Tuning an antibody against a SAF domain-containing protein

The target is a SAF domain-containing protein from a marine sediment metagenome, and its sequence may represent just one domain. The site lies on strands and their neighbouring loops, and the binder is an antibody Fv.

Target sequence: MPQVTEQVTFAQRLEPLQGLKLEEAVPIDGRVISALFNFPDGCYDPATGNYLVSMAVGHGSKQICPSADMLGLNNATPVFPVNQVVKANDILWAVMENADGLNPHGVSIIVTIVG

Starting design: VH: QVQLVQSGAEVKKPGSSVKVSCKASGYSVTSWYIHWVRQAPGQGLEWIGYINPLTGRKEYNQKFKDKATITADESTNTAYMELSSLRSEDTAVYYCARFDRDTSYWGQGTLVTVSS VL: DIQMTQSPSTLSASVGDRVTITCSASSSVKAVHWYQQKPGKAPKLLIYTTSNLASGVPARFSGSGSGTEFTLTISSLQPDDFATYYCHQISSTSGTFGQGTKVEVK

Predicted structure:
Amino acid sequence: MPQVTEQVTFAQRLEPLQGLKLEEAVPIDGRVISALFNFPDGCYDPATGNYLVSMAVGHGSKQICPSADMLGLNNATPVFPVNQVVKANDILWAVMENADGLNPHGVSIIVTIVG
Amino acid sequence: QVQLVQSGAEVKKPGSSVKVSCKASGYSVTSWYIHWVRQAPGQGLEWIGYINPLTGRKEYNQKFKDKATITADESTNTAYMELSSLRSEDTAVYYCARFDRDTSYWGQGTLVTVSS
Amino acid sequence: DIQMTQSPSTLSASVGDRVTITCSASSSVKAVHWYQQKPGKAPKLLIYTTSNLASGVPARFSGSGSGTEFTLTISSLQPDDFATYYCHQISSTSGTFGQGTKVEVK
Repeated sequence: MPQVTEQVTFAQRLEPLQGLKLEEAVPIDGRVISALFNFPDGCYDPATGNYLVSMAVGHGSKQICPSADMLGLNNATPVFPVNQVVKANDILWAVMENADGLNPHGVSIIVTIVG
Repeated sequence: QVQLVQSGAEVKKPGSSVKVSCKASGYSVTSWYIHWVRQAPGQGLEWIGYINPLTGRKEYNQKFKDKATITADESTNTAYMELSSLRSEDTAVYYCARFDRDTSYWGQGTLVTVSS
Repeated sequence: DIQMTQSPSTLSASVGDRVTITCSASSSVKAVHWYQQKPGKAPKLLIYTTSNLASGVPARFSGSGSGTEFTLTISSLQPDDFATYYCHQISSTSGTFGQGTKVEVK
């Protein structure tokens, strides 16, 4: 039988000093095989040495990418391999925060599921 | 609509602790950072720290990192600040605040008086 | 931590005077905010992001600056403007206020 590929997208304009948890239903039975994170330019503060946007994605009660803490980068769109079995209508979630006191940042996470 | 309502004034002895509450209404406390700021009598504003109630991420002014503990409780929509080992110089009005890009929301302030 | 230093600490002025308050940061910041505080009340936002008037703030207030040097100006002081003014910066690790400038009746 042909392999089915579906994507779940979390996209958000994070306001200054905002944290959000977003939830989406898994569309098919299968396995999460990757997570892509998009960090725009401007997400690094050279005065503090800190990344300003932090993101993570999970399935139910488990954080699946990164496996611990939160991912913070600047001007980057990394793709990470994931191996997480999922069923249709399970909850995928994204946690996103913007520690920038001045600027909003447009960010996204794309989760790829094969079934 | 957005309001921050703080617990009432406290009188404490040196060496004791106090926990000030800051209840948010008109929004979910998990959606925005909460800051704590104090003002001693006749003095300026001092930033104590903040919490992101969604993630538990905290930052403290170095001056207060061994004095203050900032927490939040999503189920009651409330942020807290606990001050330990109180001294007379900790007498101040303590504010919680939310700083948006173009507006700010302040609690009414909580007077903590430390005297023997 | 970034330190914010205001000048002057106290300023005596008369109604109608032009008032200028400065704020110096210990290292470069992208912007500052200005607050007004009257006795017994929480601070009120006047200027956000260096130069933008907050809602309901009279046009006699203005802000400018960049880098480490920022200025609040009151073009013609009014009786309601006798108060203490604070500059403020927010970063991922701090939310520092200046020590304040008291504007009082001459």

Antibody residues are labelled HC for the heavy chain or LC for the light chain, numbered sequentially along each. Unlabelled residues belong to the target. At the outset, the heavy chain meets the strand from Leu17 to Leu20 and the one carrying Val95 and Glu97, while the light chain reaches loops around Thr48 and Leu102. All structures and outcomes here come from a computational model and remain untested by experiment.

1. HC Ser31 to Leu, in CDR-H1, is predicted to diminish binding sharply relative to the starting design. The serine's backbone hydrogen bonds to the backbone of Gly19, but with leucine the model cannot place the antibody reliably. A bulky, greasy side chain may fit poorly so close to the strand, though there is no trustworthy structure to check. The starting design remains the running best.

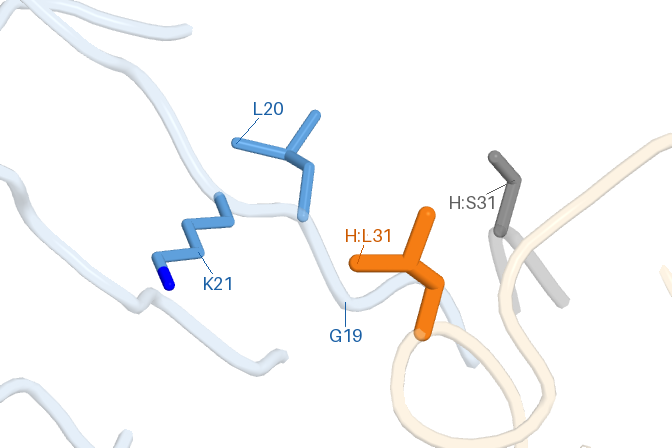
HC Ser31 to Leu near Gly19, Leu20 and Lys21, with the old side chain gray, the new one orange and target residues blue. These views use one predicted model apiece and draw its polar contacts as dashes; the description keeps to bonds found in a majority of the models.

2. HC Tyr33 to Phe, also in CDR-H1, ranks far higher and becomes the running best. Both residues make a backbone hydrogen bond with Leu17 and rest against Leu17 and Ala99. Removing the hydroxyl trades a hydrogen bond to Glu97 for packing against it, and HC Thr55 gains contact with Met70. Glu97 already has polar partners in HC Asn52, HC Thr55 and HC Arg57, so a plain ring may fit better than another donor.

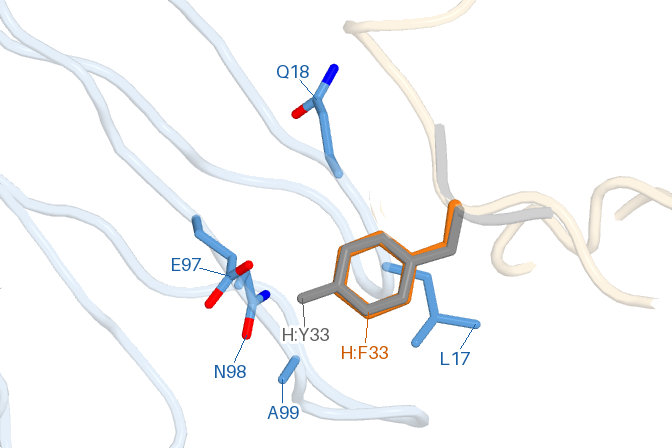
HC Tyr33 to Phe beside Leu17, Glu97 and Ala99.

3. HC Phe99 to His with LC Ser92 to Thr is expected to hurt, and neither is kept. In CDR-H3, the phenylalanine grazes Pro16 and Leu17, while histidine grazes only Pro16. In CDR-L3, threonine exchanges the serine's Asn50 hydrogen bond and Ala99 contact for a hydrogen bond to Asp45 and packing with Asp45 and Leu52. LC Ile90 also loses Leu17, and HC Arg101 comes near the like-charged Arg13. Either substitution could be responsible.

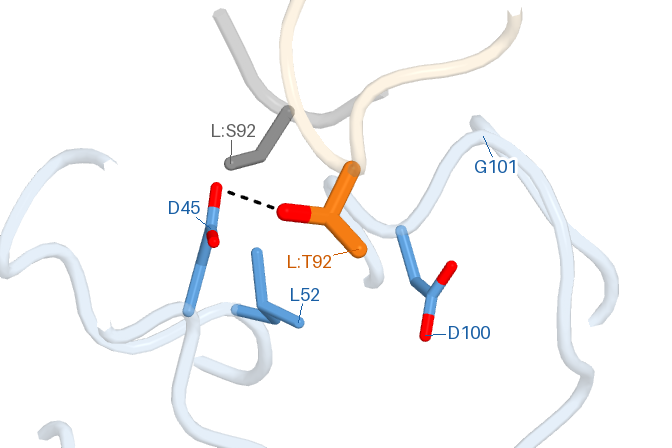
LC Ser92 to Thr near Asp45 and Leu52, with the old binder laid onto the new pose.

4. HC Asn52 to Val with HC Leu54 to Ile, both in CDR-H2, leaves predicted affinity about level, so the running best stands. Valine lies against Glu97 where asparagine made a hydrogen bond. Isoleucine keeps the leucine's contacts with Gly19 and Leu20 but touches Lys21 instead of Val95. Similarly sized hydrophobic replacements seem tolerable here, although opposing effects could be cancelling.

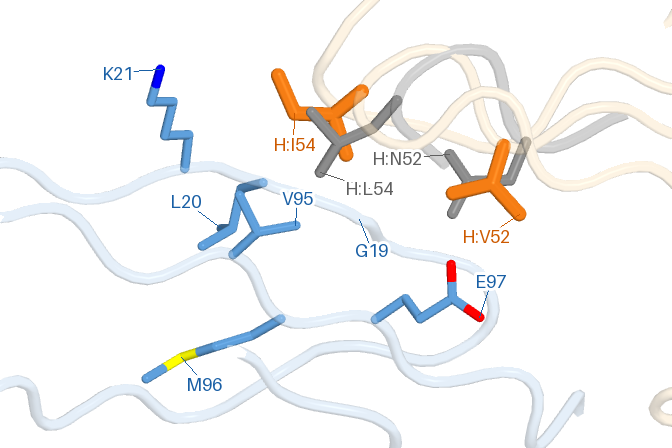
HC Asn52 to Val and HC Leu54 to Ile among Gly19, Leu20, Lys21, Val95 and Glu97.

5. LC Lys30 to Met with LC Thr93 to Tyr ranks lower and is set aside. Methionine in CDR-L1 still touches Leu102, and tyrosine in CDR-L3 still touches Thr48, so neither finds a new partner. Meanwhile, HC Thr55 loses Met70 and LC Ser92 loses its bond to Asn50. The pair may nudge the antibody out of position.

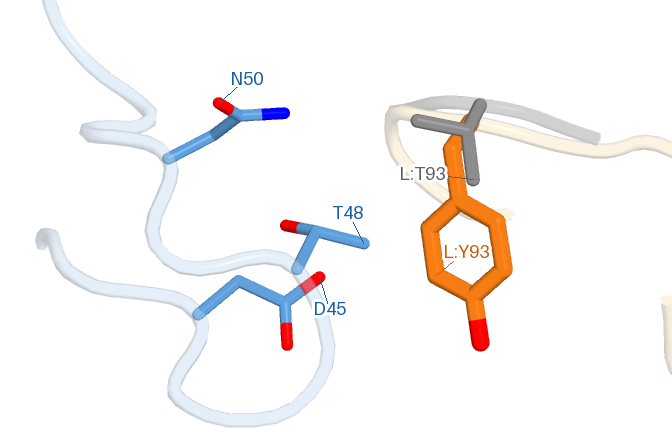
LC Thr93 to Tyr near Asp45, Thr48 and Asn50.

6. With HC Leu54 to Ala and HC Phe99 to Leu, predicted affinity falls steeply, and both are dropped. Alanine reaches Gly19 but is too short for Leu20 and Val95, while the new CDR-H3 leucine only skims Leu17. HC Thr55 also stops packing against Glu97. Uncovering the hydrophobic patch is a plausible cost, but this variant cannot separate the substitutions.

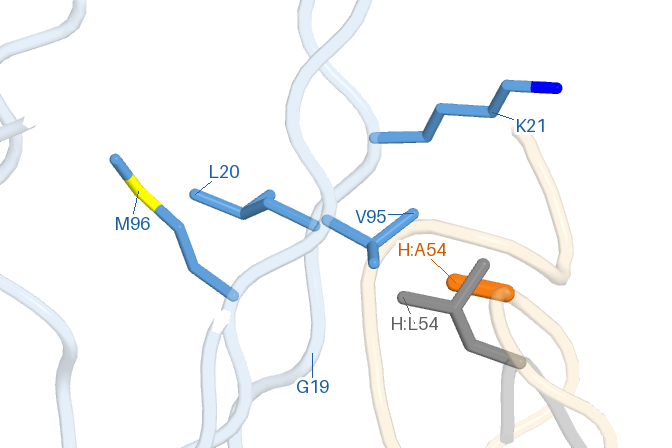
HC Leu54 to Ala facing Gly19, Leu20 and Val95.

7. HC Leu54 to Glu, on its own, is expected to hurt badly and is discarded. Leucine covers Gly19, Leu20 and Val95, whereas the glutamate variant has no dependable modelled arrangement. Pressing a carboxylate onto this nonpolar surface would probably cost it its surrounding water with little in return.

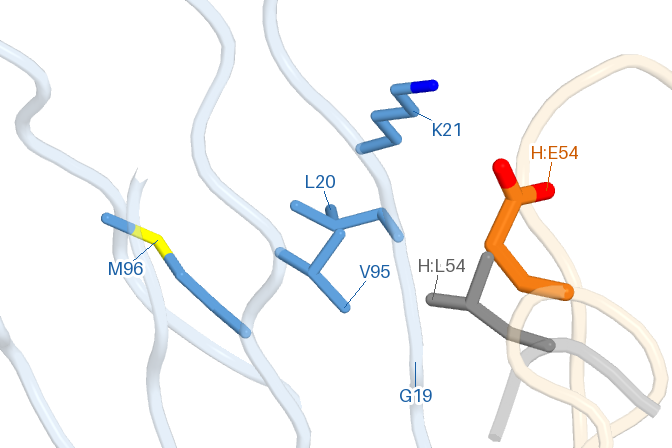
HC Leu54 to Glu near Gly19, Leu20, Lys21 and Val95.

8. LC Ser92 to Val ranks about the same as the running best and is not adopted. The Asn50 hydrogen bond and Ala99 contact give way to packing against Thr48, Asn50 and Leu52. This looks like an even trade, suggesting the hydrogen bond is replaceable.

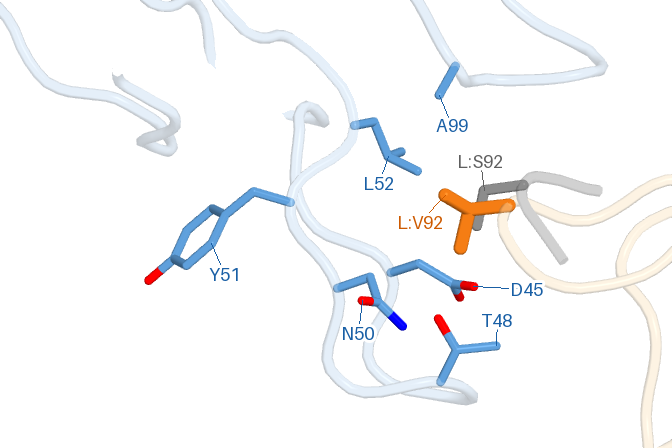
LC Ser92 to Val among Thr48, Asn50, Leu52 and Ala99.

9. LC Ser92 to Lys is predicted to diminish binding, so serine stays. Lysine gives up Asn50 and Ala99 and lies against Asp45 without forming a salt bridge. Unlike valine, it seems to offer too little in exchange, even with an opposite charge nearby.

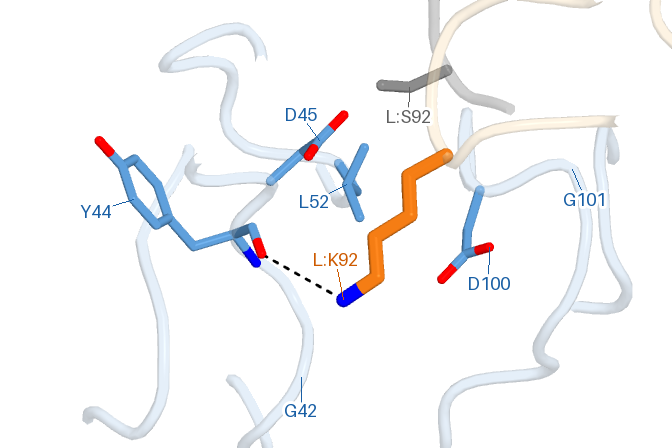
LC Ser92 to Lys near Asp45 and Leu52, with the old binder laid onto the new pose.

10. HC Thr55 to Ser, in CDR-H2, ranks far lower and is not carried forward. Serine preserves the hydrogen bond to Glu97 but loses the packing with Met70 and Glu97. HC Phe33 also slips off Glu97, and HC Arg101 approaches Arg13. The side chains differ by just a methyl group, which apparently helps seat this part of the interface.

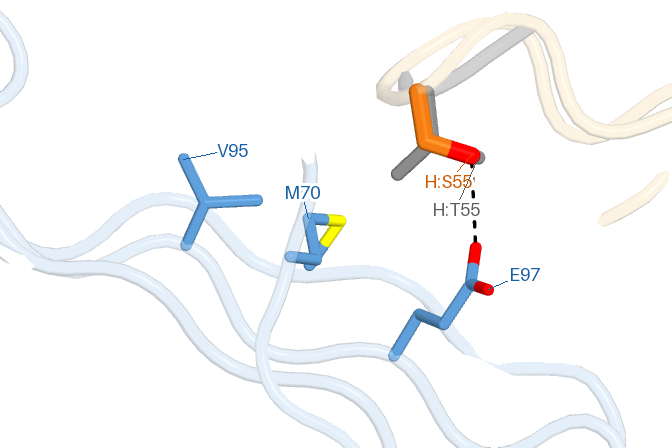
HC Thr55 to Ser beside Met70 and Glu97.

11. Predicted affinity falls with HC Phe99 to Trp, leaving the running best in place. The larger ring makes fuller contact with Leu17 than phenylalanine does. However, LC Ile90 loses Leu17, HC Thr55 loses Met70, and LC Ser92 loses its Asn50 bond. Tryptophan may win its contact by displacing others.

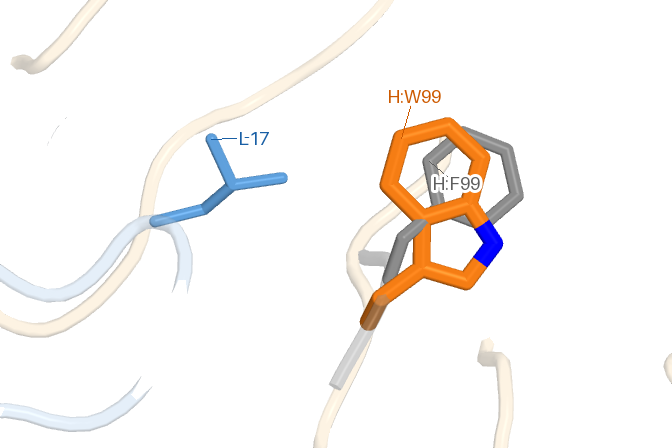
HC Phe99 to Trp next to Leu17.

12. LC Ile90 to Thr, in CDR-L3, is predicted to diminish binding greatly and is dropped. Isoleucine touches both Leu17 and Gly101. Threonine stays against Gly101 and hydrogen bonds to its backbone, but lets go of Leu17, and contacts with Met70, Asn50 and Ala99 are lost elsewhere. Although HC Trp32 now reaches Leu17, the new interactions seem a poor replacement for isoleucine's hydrophobic fit.

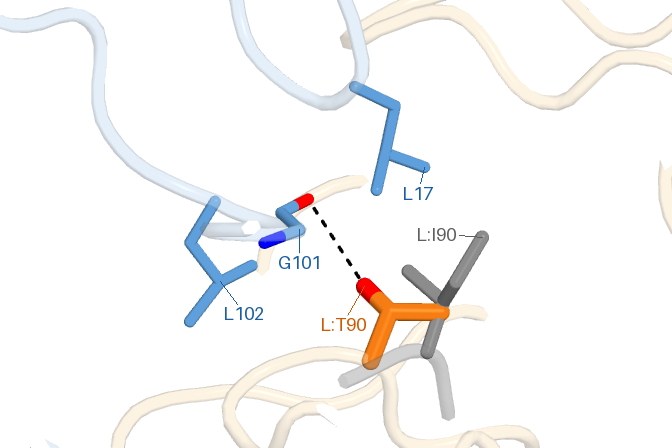
LC Ile90 to Thr near Leu17, Gly101 and Leu102.

13. HC Leu54 to Thr with LC Ile90 to Gln ranks much lower, and neither is retained. Threonine keeps Leu20 and Val95 and swaps Gly19 for Lys21, while glutamine makes only glancing contact with Leu17 and Gly101. Both put polar groups on largely nonpolar surfaces, in keeping with the earlier losses at these positions, though their separate costs are unknown.

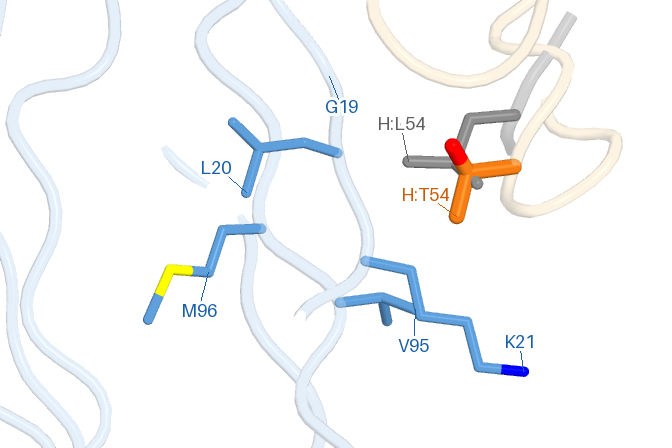
HC Leu54 to Thr beside Gly19, Leu20, Lys21 and Val95.

14. HC Phe99 to Tyr with LC Ser91 to Gly is expected to hurt considerably, so the running best holds. Tyrosine brushes Pro16 and Leu17 just as phenylalanine does, and the CDR-L3 glycine shifts a faint contact from Ala99 to Gly101 and Leu102. These local differences explain little. The cost may lie elsewhere, as HC Arg101 leaves Pro16 and nears Arg13, LC Ile90 loses Leu17, and HC Thr55 loses Met70.

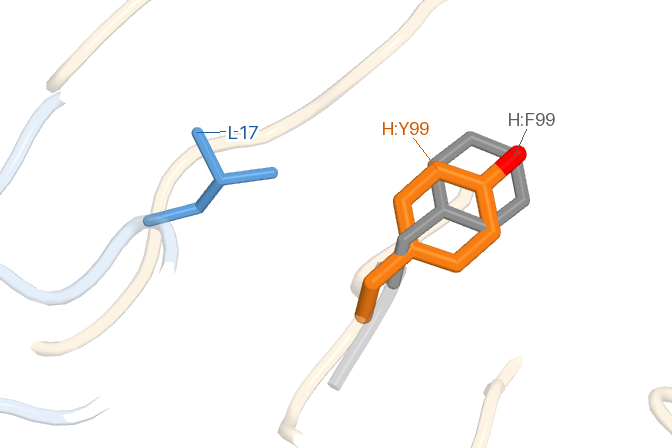
HC Phe99 to Tyr next to Leu17.

15. LC Thr49 to Val, in CDR-L2, makes no appreciable difference to predicted binding and is not kept. Both side chains sit just within reach of Leu102. Exchanging a hydroxyl for a methyl presumably matters little so near the interface's edge.

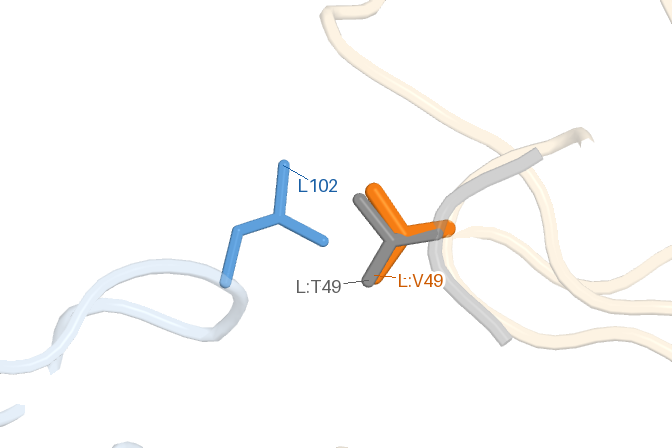
LC Thr49 to Val near Leu102.

16. LC Lys30 to Glu is predicted to boost binding and becomes the running best. Glutamate keeps the contact with Leu102 and adds a hydrogen bond to Asn103, which neither lysine nor methionine makes. It appears to suit this loop by offering both a carbon stem for packing and a tip that accepts hydrogen bonds. The gain comes despite LC Ser92 losing its bond to Asn50.

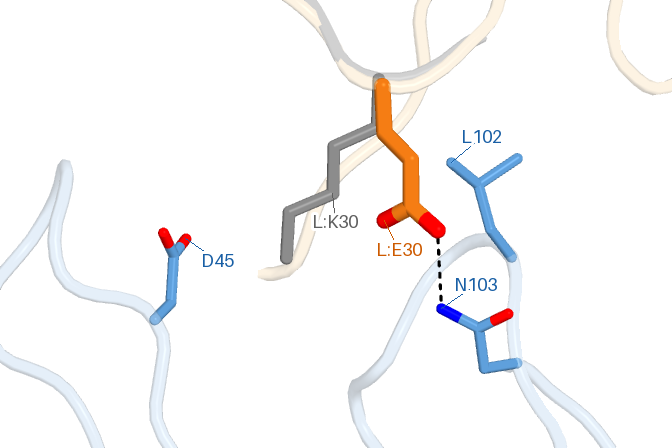
LC Lys30 to Glu near Asp45, Leu102 and Asn103.

17. HC Phe99 to Asn with LC Glu30 to Thr sends predicted affinity far down, and both are discarded. Asparagine has no lasting contact with the target, and threonine keeps Leu102 but loses the Asn103 bond. The neighbouring contacts of HC Arg101 with Pro16 and LC Ile90 with Leu17 vanish too. Both substitutions may contribute.

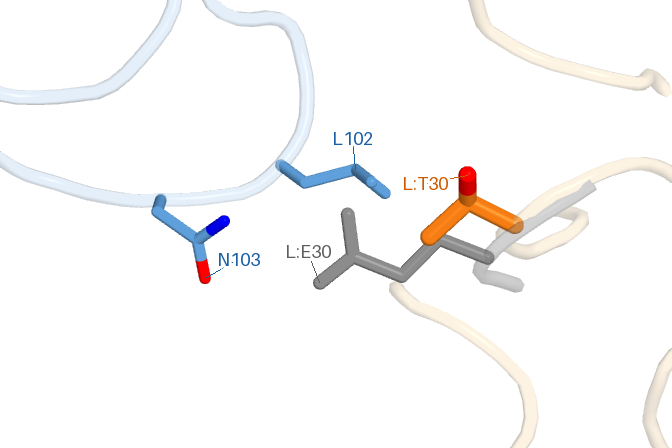
LC Glu30 to Thr beside Leu102 and Asn103.

18. HC Ser31 to Asp with LC Gly95 to Ala ranks higher, and both join the running best. Aspartate preserves the backbone hydrogen bond with Gly19 and adds contact with Leu20. Neither glycine nor alanine at the CDR-L3 position touches the target steadily. Given the earlier leucine result, a short polar side chain may suit HC position 31, but alanine could also help by stiffening its loop, so the credit cannot be assigned.

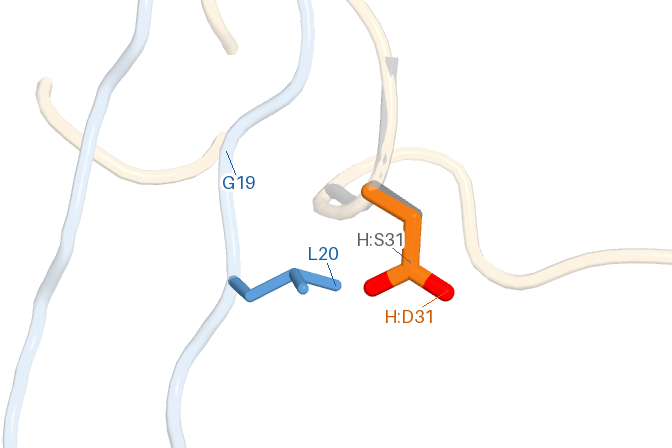
HC Ser31 to Asp beside Gly19 and Leu20.

The best design overall carries HC Ser31 to Asp, HC Tyr33 to Phe, LC Lys30 to Glu and LC Gly95 to Ala. It ranks far above the starting design, and its interface is modelled with confidence.

Final design: VH: QVQLVQSGAEVKKPGSSVKVSCKASGYSVTDWFIHWVRQAPGQGLEWIGYINPLTGRKEYNQKFKDKATITADESTNTAYMELSSLRSEDTAVYYCARFDRDTSYWGQGTLVTVSS VL: DIQMTQSPSTLSASVGDRVTITCSASSSVEAVHWYQQKPGKAPKLLIYTTSNLASGVPARFSGSGSGTEFTLTISSLQPDDFATYYCHQISSTSATFGQGTKVEVK

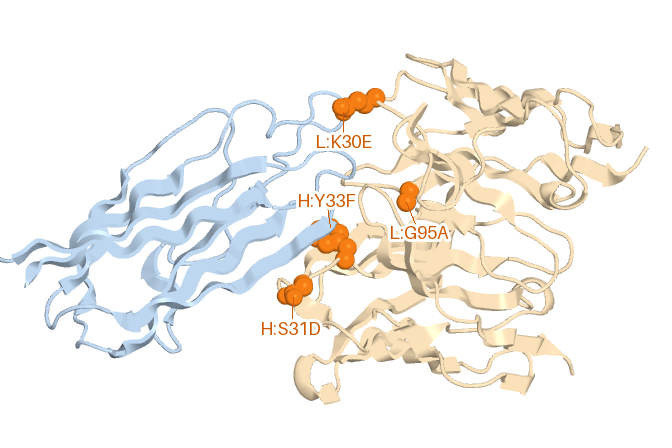
The whole final complex, with the target pale blue, the binder pale orange and side chains that differ from the start shown as orange spheres.

For this target, the predictions favor backbone hydrogen bonds from HC positions 31 and 33 to Gly19 and Leu17, supported by close nonpolar packing. That means phenylalanine at HC 33, leucine or perhaps isoleucine at HC 54 over Leu20, and isoleucine at LC 90 between Leu17 and Gly101. Threonine at HC 55 supplies both a hydrogen bond to Glu97 and packing with Met70, alongside the salt bridge from HC Arg57 to Glu97. Phenylalanine is the safest choice at HC 99: its contact is light, yet every variant replacing it ranks lower, though only tryptophan is tested alone.

Around that core, the predictions favor glutamate at LC 30 for Leu102 and Asn103, aspartate at HC 31 (tested only with LC Ala95), and serine or valine at LC 92. They argue against leucine at HC 31, small or polar residues at HC 54, serine at HC 55, polar residues at LC 90 and lysine at LC 92. Above all, they discourage giving up snug packing around Leu17, Leu20 and Glu97 for the sake of a hydrogen bond.